User: How does a nanobody grip a site made mostly of beta strands, where backbone groups need hydrogen-bond partners and greasy side chains lie beside charged ones? The target is a BIG2 domain-containing protein from Streptomyces, possibly just one domain of it.

Target: MHDLCVRSGTTVNVVLEPRVKSPWPQPRSSNPMLALVTSSATDSRGVTRVTVRAARTGTVTVTWGSQSAPLFTLRLSVAAYPVQ

Starting nanobody: EVQLVESGGGLVKPGGSLRLSCAASGRTLSTYNMAWFRQAPGKEREFVSAIFSSGGTYYADSVKGRFTISRDNAKNSLYLQMNSLRAEDTAVYYCAAHRSKVVVNLSGFYDYWGQGTLVTVSS

Predicted starting complex, target first:
């Protein structure tokens, strides 16, 4: 799990290397009102690009895979002011 | 522990070119994703470009087509070729590194940072 602090209004771009066995699953936000996955696309090279809009203050996770066996998890702490 | 040192910044006229270098020590970079960020006065540090350990590249829209990121694992170094420079490219440029299957455009994602090199684009 990777923890990031981000100012509200920030667009987070996540680029994922191709997986050997299978494509990356669709990412899921634990609270789309706080942070919304606005796009997810995989190019011909297998590189997946995801955009997440951090809209409102709070803590939210974006997860690829199941909650019990996640492939990757991004924990966002969204704040109204610059994070330090 | 990874130590990163940027070089190659300077004063250049609009339309000019510069090549930035980032030398690493302490560990080899071959397993790290590497990125360039920049910070203009009064602004937040912004993502410029990244290169995966596997060699794949990614660019911010504002620099795509003008900047080229590359790495030389034998020299344990990262490079940024900057062409067609504009006044808005003026900033301190930072080299950054982390291990992950993922690259993110947020500075907080990266574990290791250089001290920065100043690029000034002015007529």
């Amino acid at each position: 799990m990777h923890d990031l602090c981000v100012r509200s209004g920030t667009t987070v771009n996540v680029v994922l290397e191709p997986r050997v066995k299978s494509p990356w699953p669709q990412p899921r936000s634990s609270n789309p009102m706080l942070a919304l996955v606005t796009s997810s696309a995989t190019d011909s090279r297998g590189v997946t690009r995801v955009t997440v809009r951090a809209a409102r203050t709070g803590t939210v996770t974006v997860t690829w895979g199941s909650q019990s066996a996640p492939l990757f998890t991004l924990r966002l702490s969204v704040a109204a002011y610059p994070v330090q | 522990e990874v130590q990163l040192v940027e070089s190659g910044g300077g004063l250049v006229k609009p339309g000019g070119s510069l090549r930035l270098s980032c030398a690493a020590s302490g560990r080899t970079l071959s397993t790290y994703n590497m990125a360039w960020f920049r910070q203009a006065p009064g602004k937040e540090r912004e993502f410029v470009s990244a290169i995966f350990s596997s060699g794949g590249t990614y660019y911010a829209d504002s620099v795509k087509g003008r900047f080229t990121i590359s790495r030389d694992n034998a020299k344990n170094s990262l490079y940024l070729q900057m062409n067609s420079l504009r006044a808005e490219d003026t900033a301190v440029y930072y080299c950054a590194a982390h291990r992950s299957k993922v690259v993110v455009n947020l500075s907080g994602f990266y574990d290791y940072w250089g001290q920065g090199t100043l690029v000034t684009v002015s007529s």

Advisor: In the starting model, the binder's CDR3 loop pairs backbone to backbone with target N13, V15 and E17 and covers nearby hydrophobic residues, while CDR2 meets target V15, L16, E17 and R49. All structures and binding effects here are computed predictions, not measurements. Numbering runs sequentially along each chain, and the baseline is the best design so far.

User: Does V to W at position 103 make a stronger or weaker binder?

Advisor: Neither; it is predicted to be about on par, so the baseline stays. This CDR3 residue keeps its backbone hydrogen bond to target V15. Tryptophan adds packing there, but binder F52 loses contact with target L16.

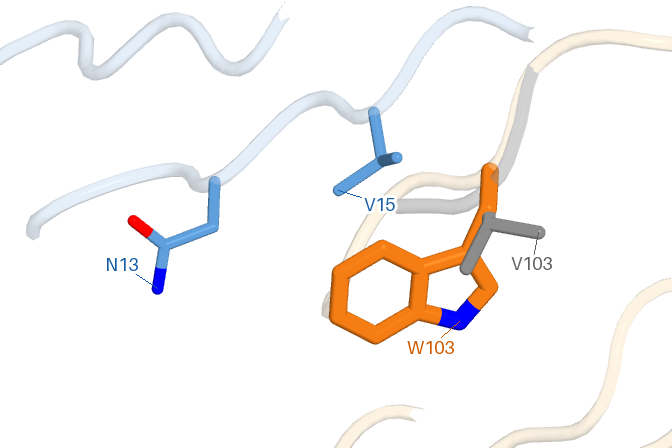
V to W at position 103 beside N13 and V15, with the old side chain gray, the new one orange and target residues blue. Only one of the repeated predictions is pictured each time, with dashes for its possible hydrogen bonds; the description keeps to bonds found in a majority of the models.

User: Does the variant with K to P at position 101 hold on more tightly?

Advisor: Yes, in the prediction, and it becomes the baseline. This CDR3 position gives up its backbone bond to target E17 and its packing against target W24. The binder shifts, so that its V102 takes over both roles and its N33 also bonds to E17. Proline may help by stiffening the loop.

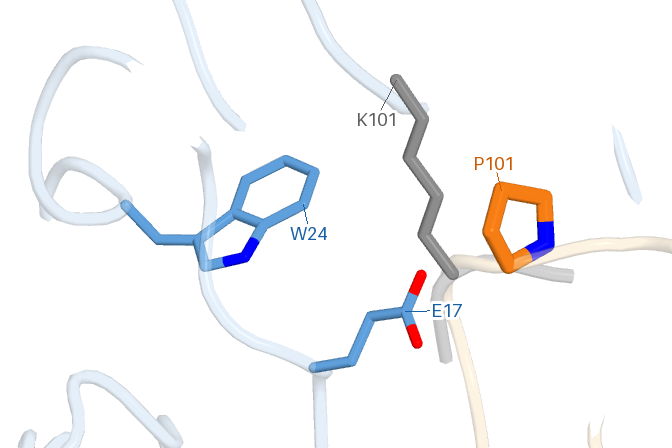
K to P at position 101, with target E17 and W24.

User: Is V to M at position 102 worse for binding?

Advisor: Yes, it is predicted to be worse. Methionine reaches target V14, L16 and W64, but the pose moves, and this position loses its backbone bond to target E17 and its contact with W24. The longer side chain may fit only by displacing the loop.

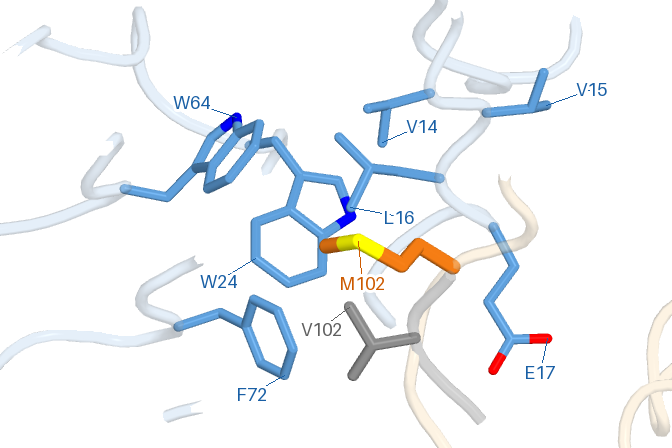
V to M at position 102, with target V14, L16, E17, W24, W64 and F72.

User: Do V to I at position 103 and N to D at position 105 together damage binding?

Advisor: They don't; predicted binding improves, and both join the baseline. The pose shifts, and I103 restores the backbone bond to target V15 that disappears with the proline edit. Binder position 105, previously spread along target N13 to V15, now concentrates on N13, bonding to its backbone and side chain. Better strand pairing is a plausible cause, though neither edit can be credited alone.

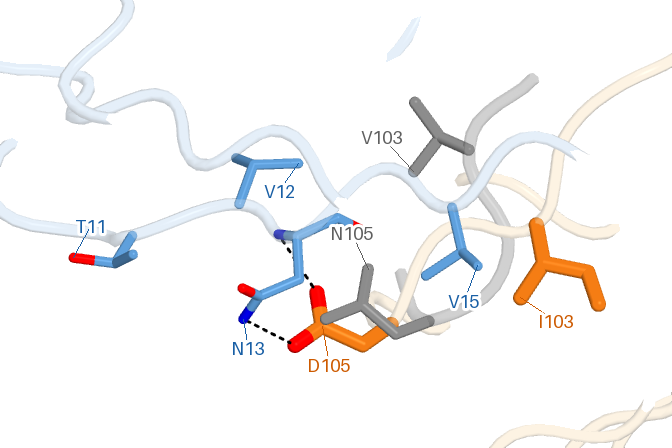
V to I at position 103 and N to D at position 105, with target N13 and V15 and the old binder laid onto the new pose.

User: Does S to R at position 54 give tighter binding than the baseline?

Advisor: No, computed binding is essentially unchanged, so serine stays. This CDR2 residue already hydrogen-bonds to target E17. Arginine adds a salt bridge, perhaps offset by the cost of immobilizing a long, well-hydrated side chain.

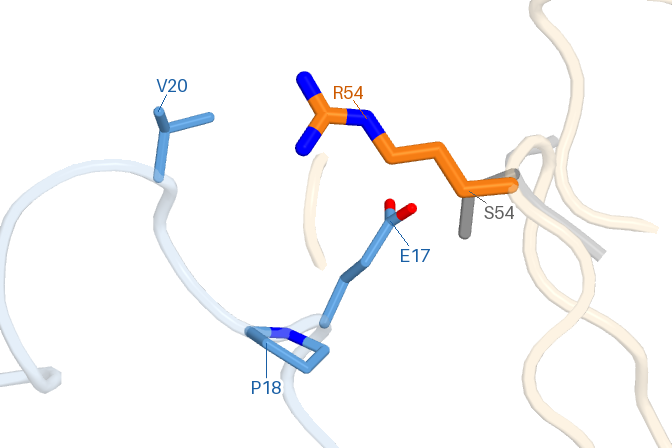
S to R at position 54, with target E17, P18 and V20.

User: Do Y to A at position 58 and D to S at position 105 disrupt association?

Advisor: Yes, modelled association weakens. In CDR2, tyrosine lies against target V15 and hydrogen-bonds to target R49, whereas alanine hardly reaches either. Serine keeps the bonds to the backbone of target N13 but loses the one to its side chain. Either loss could matter.

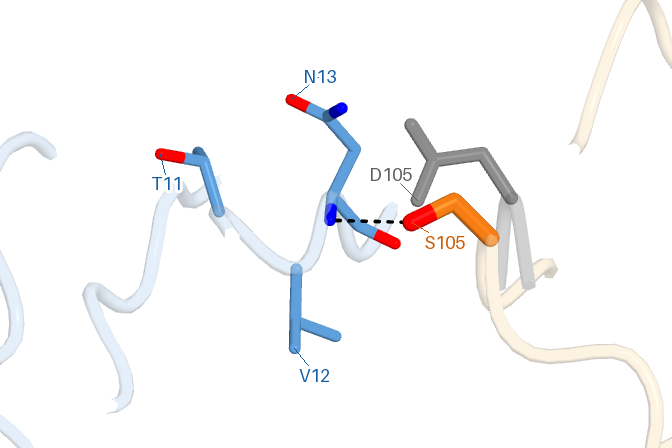
D to S at position 105, with target T11, V12 and N13.

User: Is the variant with Y to L at position 58 stronger or weaker?

Advisor: Weaker, by prediction. Leucine still touches target V15 but cannot hydrogen-bond to R49, which suggests that hydrophobic contact alone does not replace tyrosine.

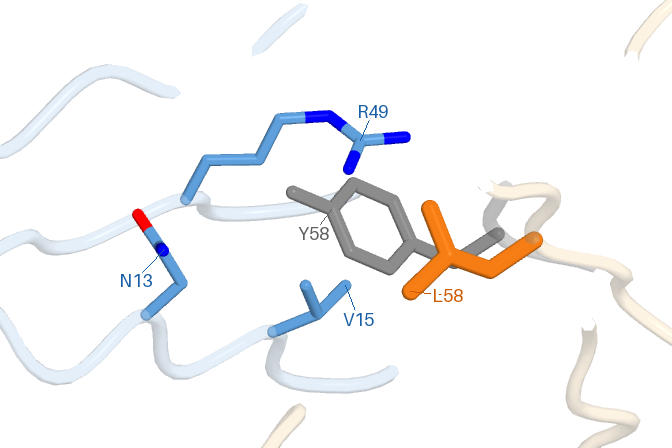
Y to L at position 58, with target N13, V15 and R49.

User: Do V to T at position 102 and I to R at position 103 tighten the grip?

Advisor: Seemingly not; the predicted grip loosens greatly, and the binder cannot be placed reliably. Threonine puts a hydroxyl where valine meets the target's hydrophobic V14, L16 and F72, while arginine adds charge to the pairing strand. Either could be responsible.

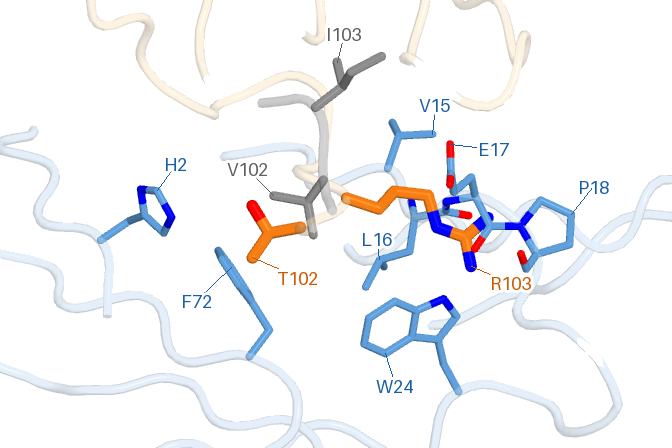
V to T at position 102 and I to R at position 103, laid onto the earlier pose near target V15, L16 and F72.

User: Is the variant with R to L at position 99 and S to D at position 100 worse at binding?

Advisor: Yes, it is computed to be worse. In CDR3, leucine loses arginine's marginal contact with target H2, while aspartate gains a hydrogen bond to H2 and contact with target F72. Packing elsewhere rearranges and the loop becomes more negative, but the contacts single out no cause.

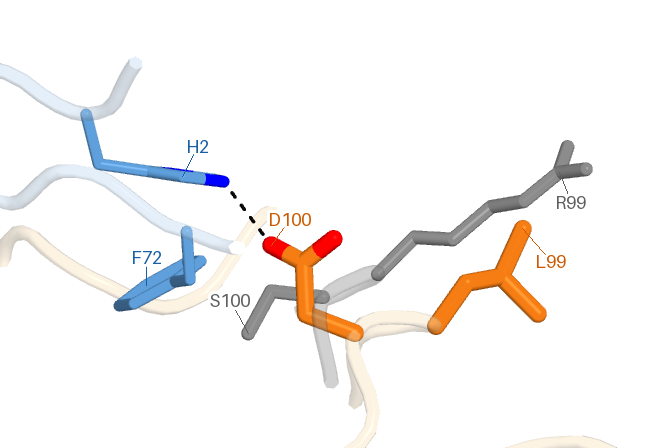
R to L at position 99 and S to D at position 100, with target H2 and F72.

User: Does Y to G at position 58 damage binding?

Advisor: It does; predicted binding suffers badly. Without a side chain, both the packing against target V15 and the bond to target R49 vanish. Glycine may also loosen the local backbone.

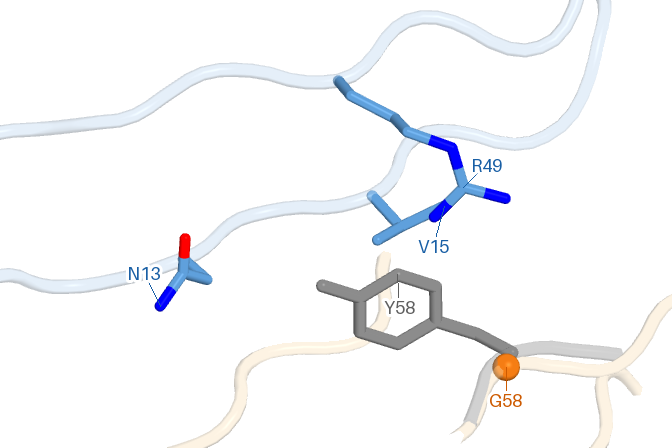
Y to G at position 58, with target N13, V15 and R49.

User: Does the variant with P to A at position 101 bind more tightly?

Advisor: No, expected binding is much the same, and proline stays. Alanine keeps contact with target W24 and loses F72, so proline's ring appears dispensable in this baseline.

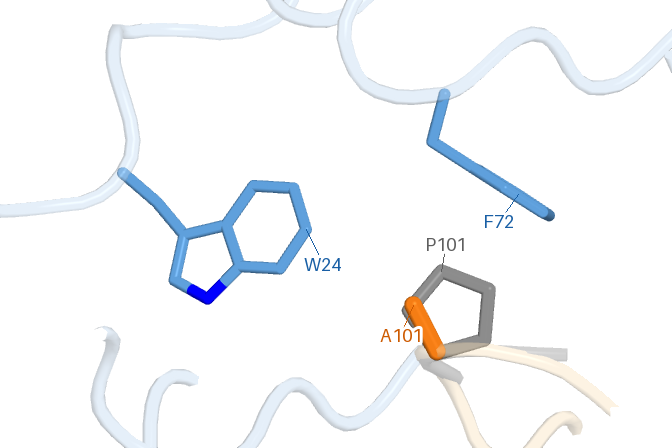
P to A at position 101, with target W24 and F72.

User: Does S to D at position 54 disrupt association?

Advisor: Yes, association weakens in the model. A hydrogen bond to target E17 gives way to two neighboring negative charges, which probably repel. Binder K64 also comes close to the similarly positive target R49.

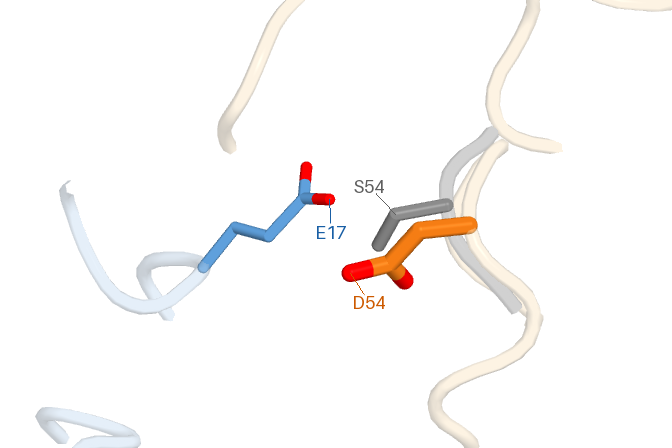
S to D at position 54, with target E17.

User: Does I to L at position 103 strengthen or weaken the binder?

Advisor: It weakens predicted binding. The backbone bond to target V15 survives, and the contacts do not explain the difference.

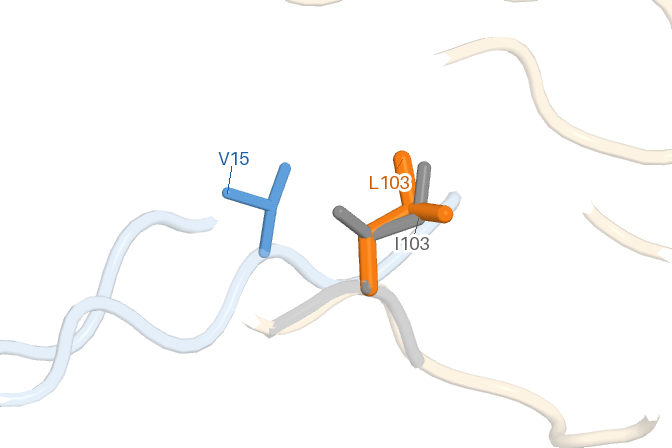
I to L at position 103, with target V15.

User: Does V to L at position 104 give a firmer hold?

Advisor: Seemingly not; the modelled hold loosens. Leucine keeps contact with target V14 and reaches target L74, but binder F109 trades L74 for target L4, and binder L106 leaves target T10. The extra bulk may crowd its CDR3 neighbors.

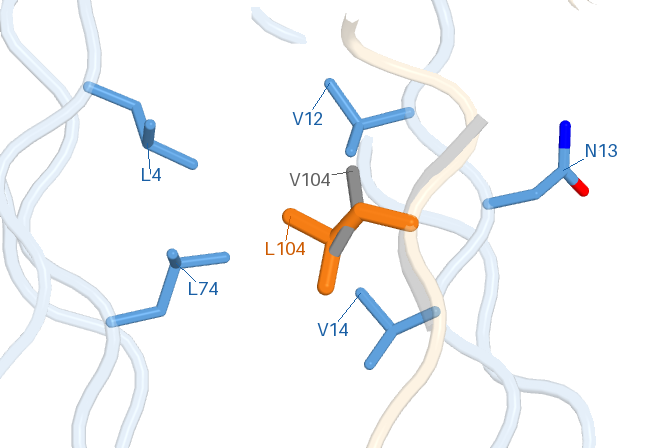
V to L at position 104, with target L4, V14 and L74.

User: Is the variant with I to V at position 103 and D to P at position 105 a worse binder?

Advisor: Yes, it is predicted to be far worse. Valine keeps the backbone bond to target V15, but position 105 loses all its hydrogen bonds to target N13. Proline's lack of a backbone NH is a likely cause, although the edits are not separated.

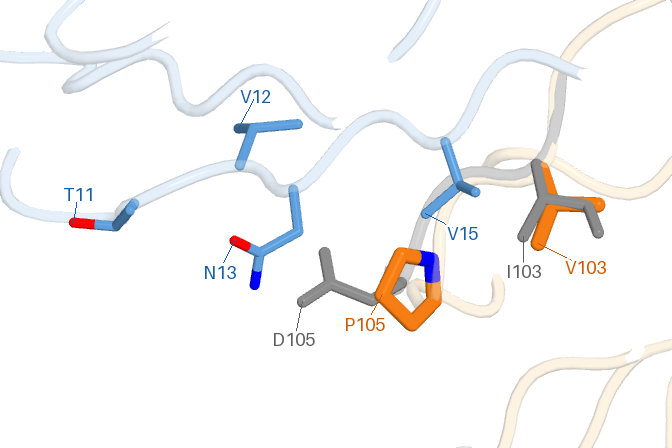
I to V at position 103 and D to P at position 105, with target N13 and V15.

User: Do P to Y at position 101 and D to Y at position 105 harm binding?

Advisor: They don't; computed binding is stable, and the baseline stays. Binder Y101 keeps contact with target W24, loses F72, and bonds to the backbones of target E17 and L71. Binder Y105 retains backbone pairing with target N13 but loses aspartate's other bonds. Gains and losses may cancel.

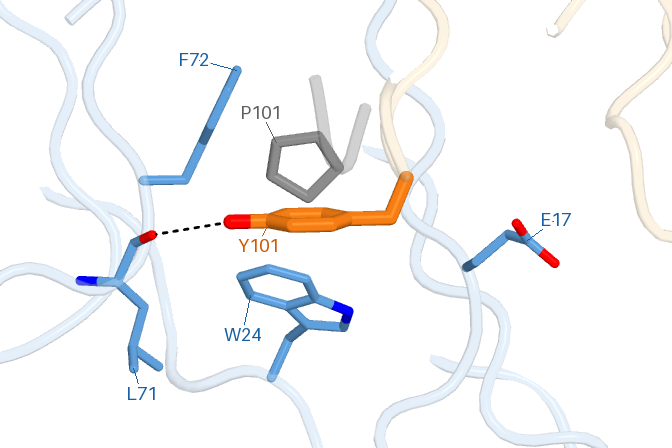
P to Y at position 101, with target E17, W24, L71 and F72.

User: Does Y to K at position 58 make binding tighter?

Advisor: No; predicted binding is much weaker, with no trustworthy pose. Lysine removes the ring that covers target V15 and would bring a positive charge near target R49, plausibly replacing a hydrogen bond with repulsion.

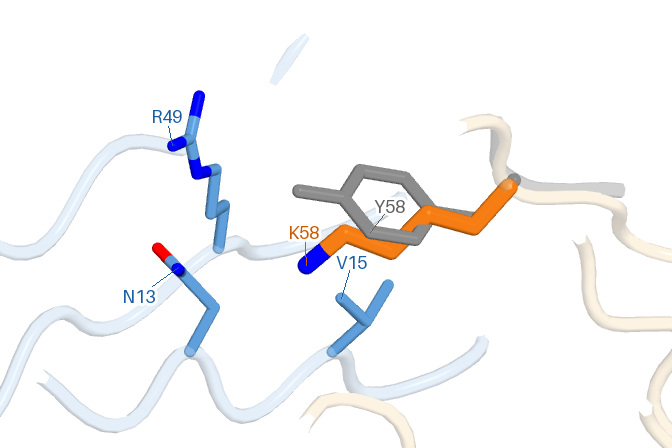
Y to K at position 58, laid onto the earlier pose near target N13, V15 and R49.

User: Does N to T at position 33 disrupt association?

Advisor: No, predicted association improves, and this variant becomes the baseline. Neither residue at this CDR1 position touches the target consistently, so the effect is probably indirect. Binder S54 and P101 gain backbone hydrogen bonds to target E17, although some CDR3 packing is lost.

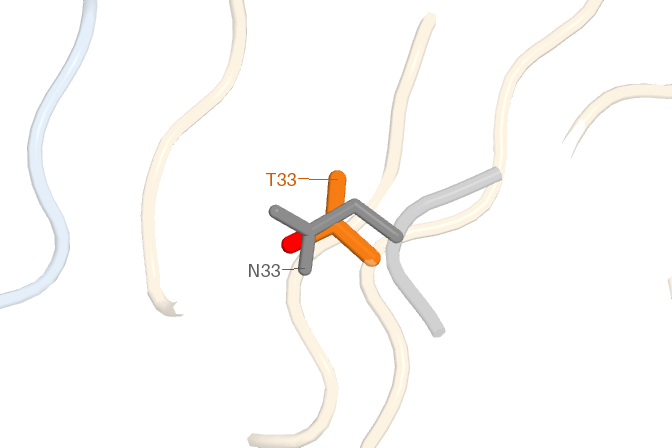
N to T at position 33, with no target residue close enough to draw.

User: Which design is best overall?

Advisor: This latest baseline, which is predicted to bind far better than the start and has a confidently modelled interface. It carries N to T at position 33, K to P at position 101, V to I at position 103 and N to D at position 105.

Final nanobody: EVQLVESGGGLVKPGGSLRLSCAASGRTLSTYTMAWFRQAPGKEREFVSAIFSSGGTYYADSVKGRFTISRDNAKNSLYLQMNSLRAEDTAVYYCAAHRSPVIVDLSGFYDYWGQGTLVTVSS

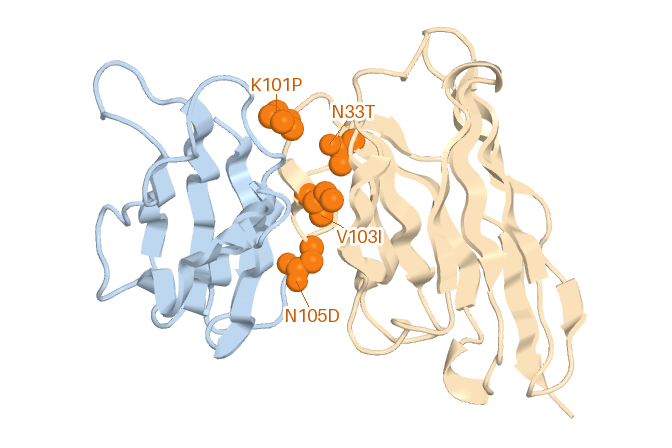
The final complex, with the target pale blue, the binder pale orange and side chains that differ from the start as orange spheres.

User: What does this target want from a binder?

Advisor: The predictions favor a CDR3 whose backbone at positions 101, 103 and 105 pairs with target E17, V15 and N13. Proline or alanine suits 101, and isoleucine at 103 works well alongside aspartate at 105. Between them, compact valines at 102 and 104 cover the target's hydrophobic surface and fare better than the longer replacements tried. Binder F52, L106 and F109 add packing, and framework E44 forms a salt bridge with target R7, though no edit tests these.

Outside CDR3, the predictions favor tyrosine at 58 for both its ring and its hydroxyl, a hydrogen-bond donor at 54, and threonine at 33. They argue against leucine at 103 and against like charges beside target E17 or R49. Less directly, from paired edits, they also disfavor proline at 105, polar residues at 102 and 103, and leucine at 99 with aspartate at 100.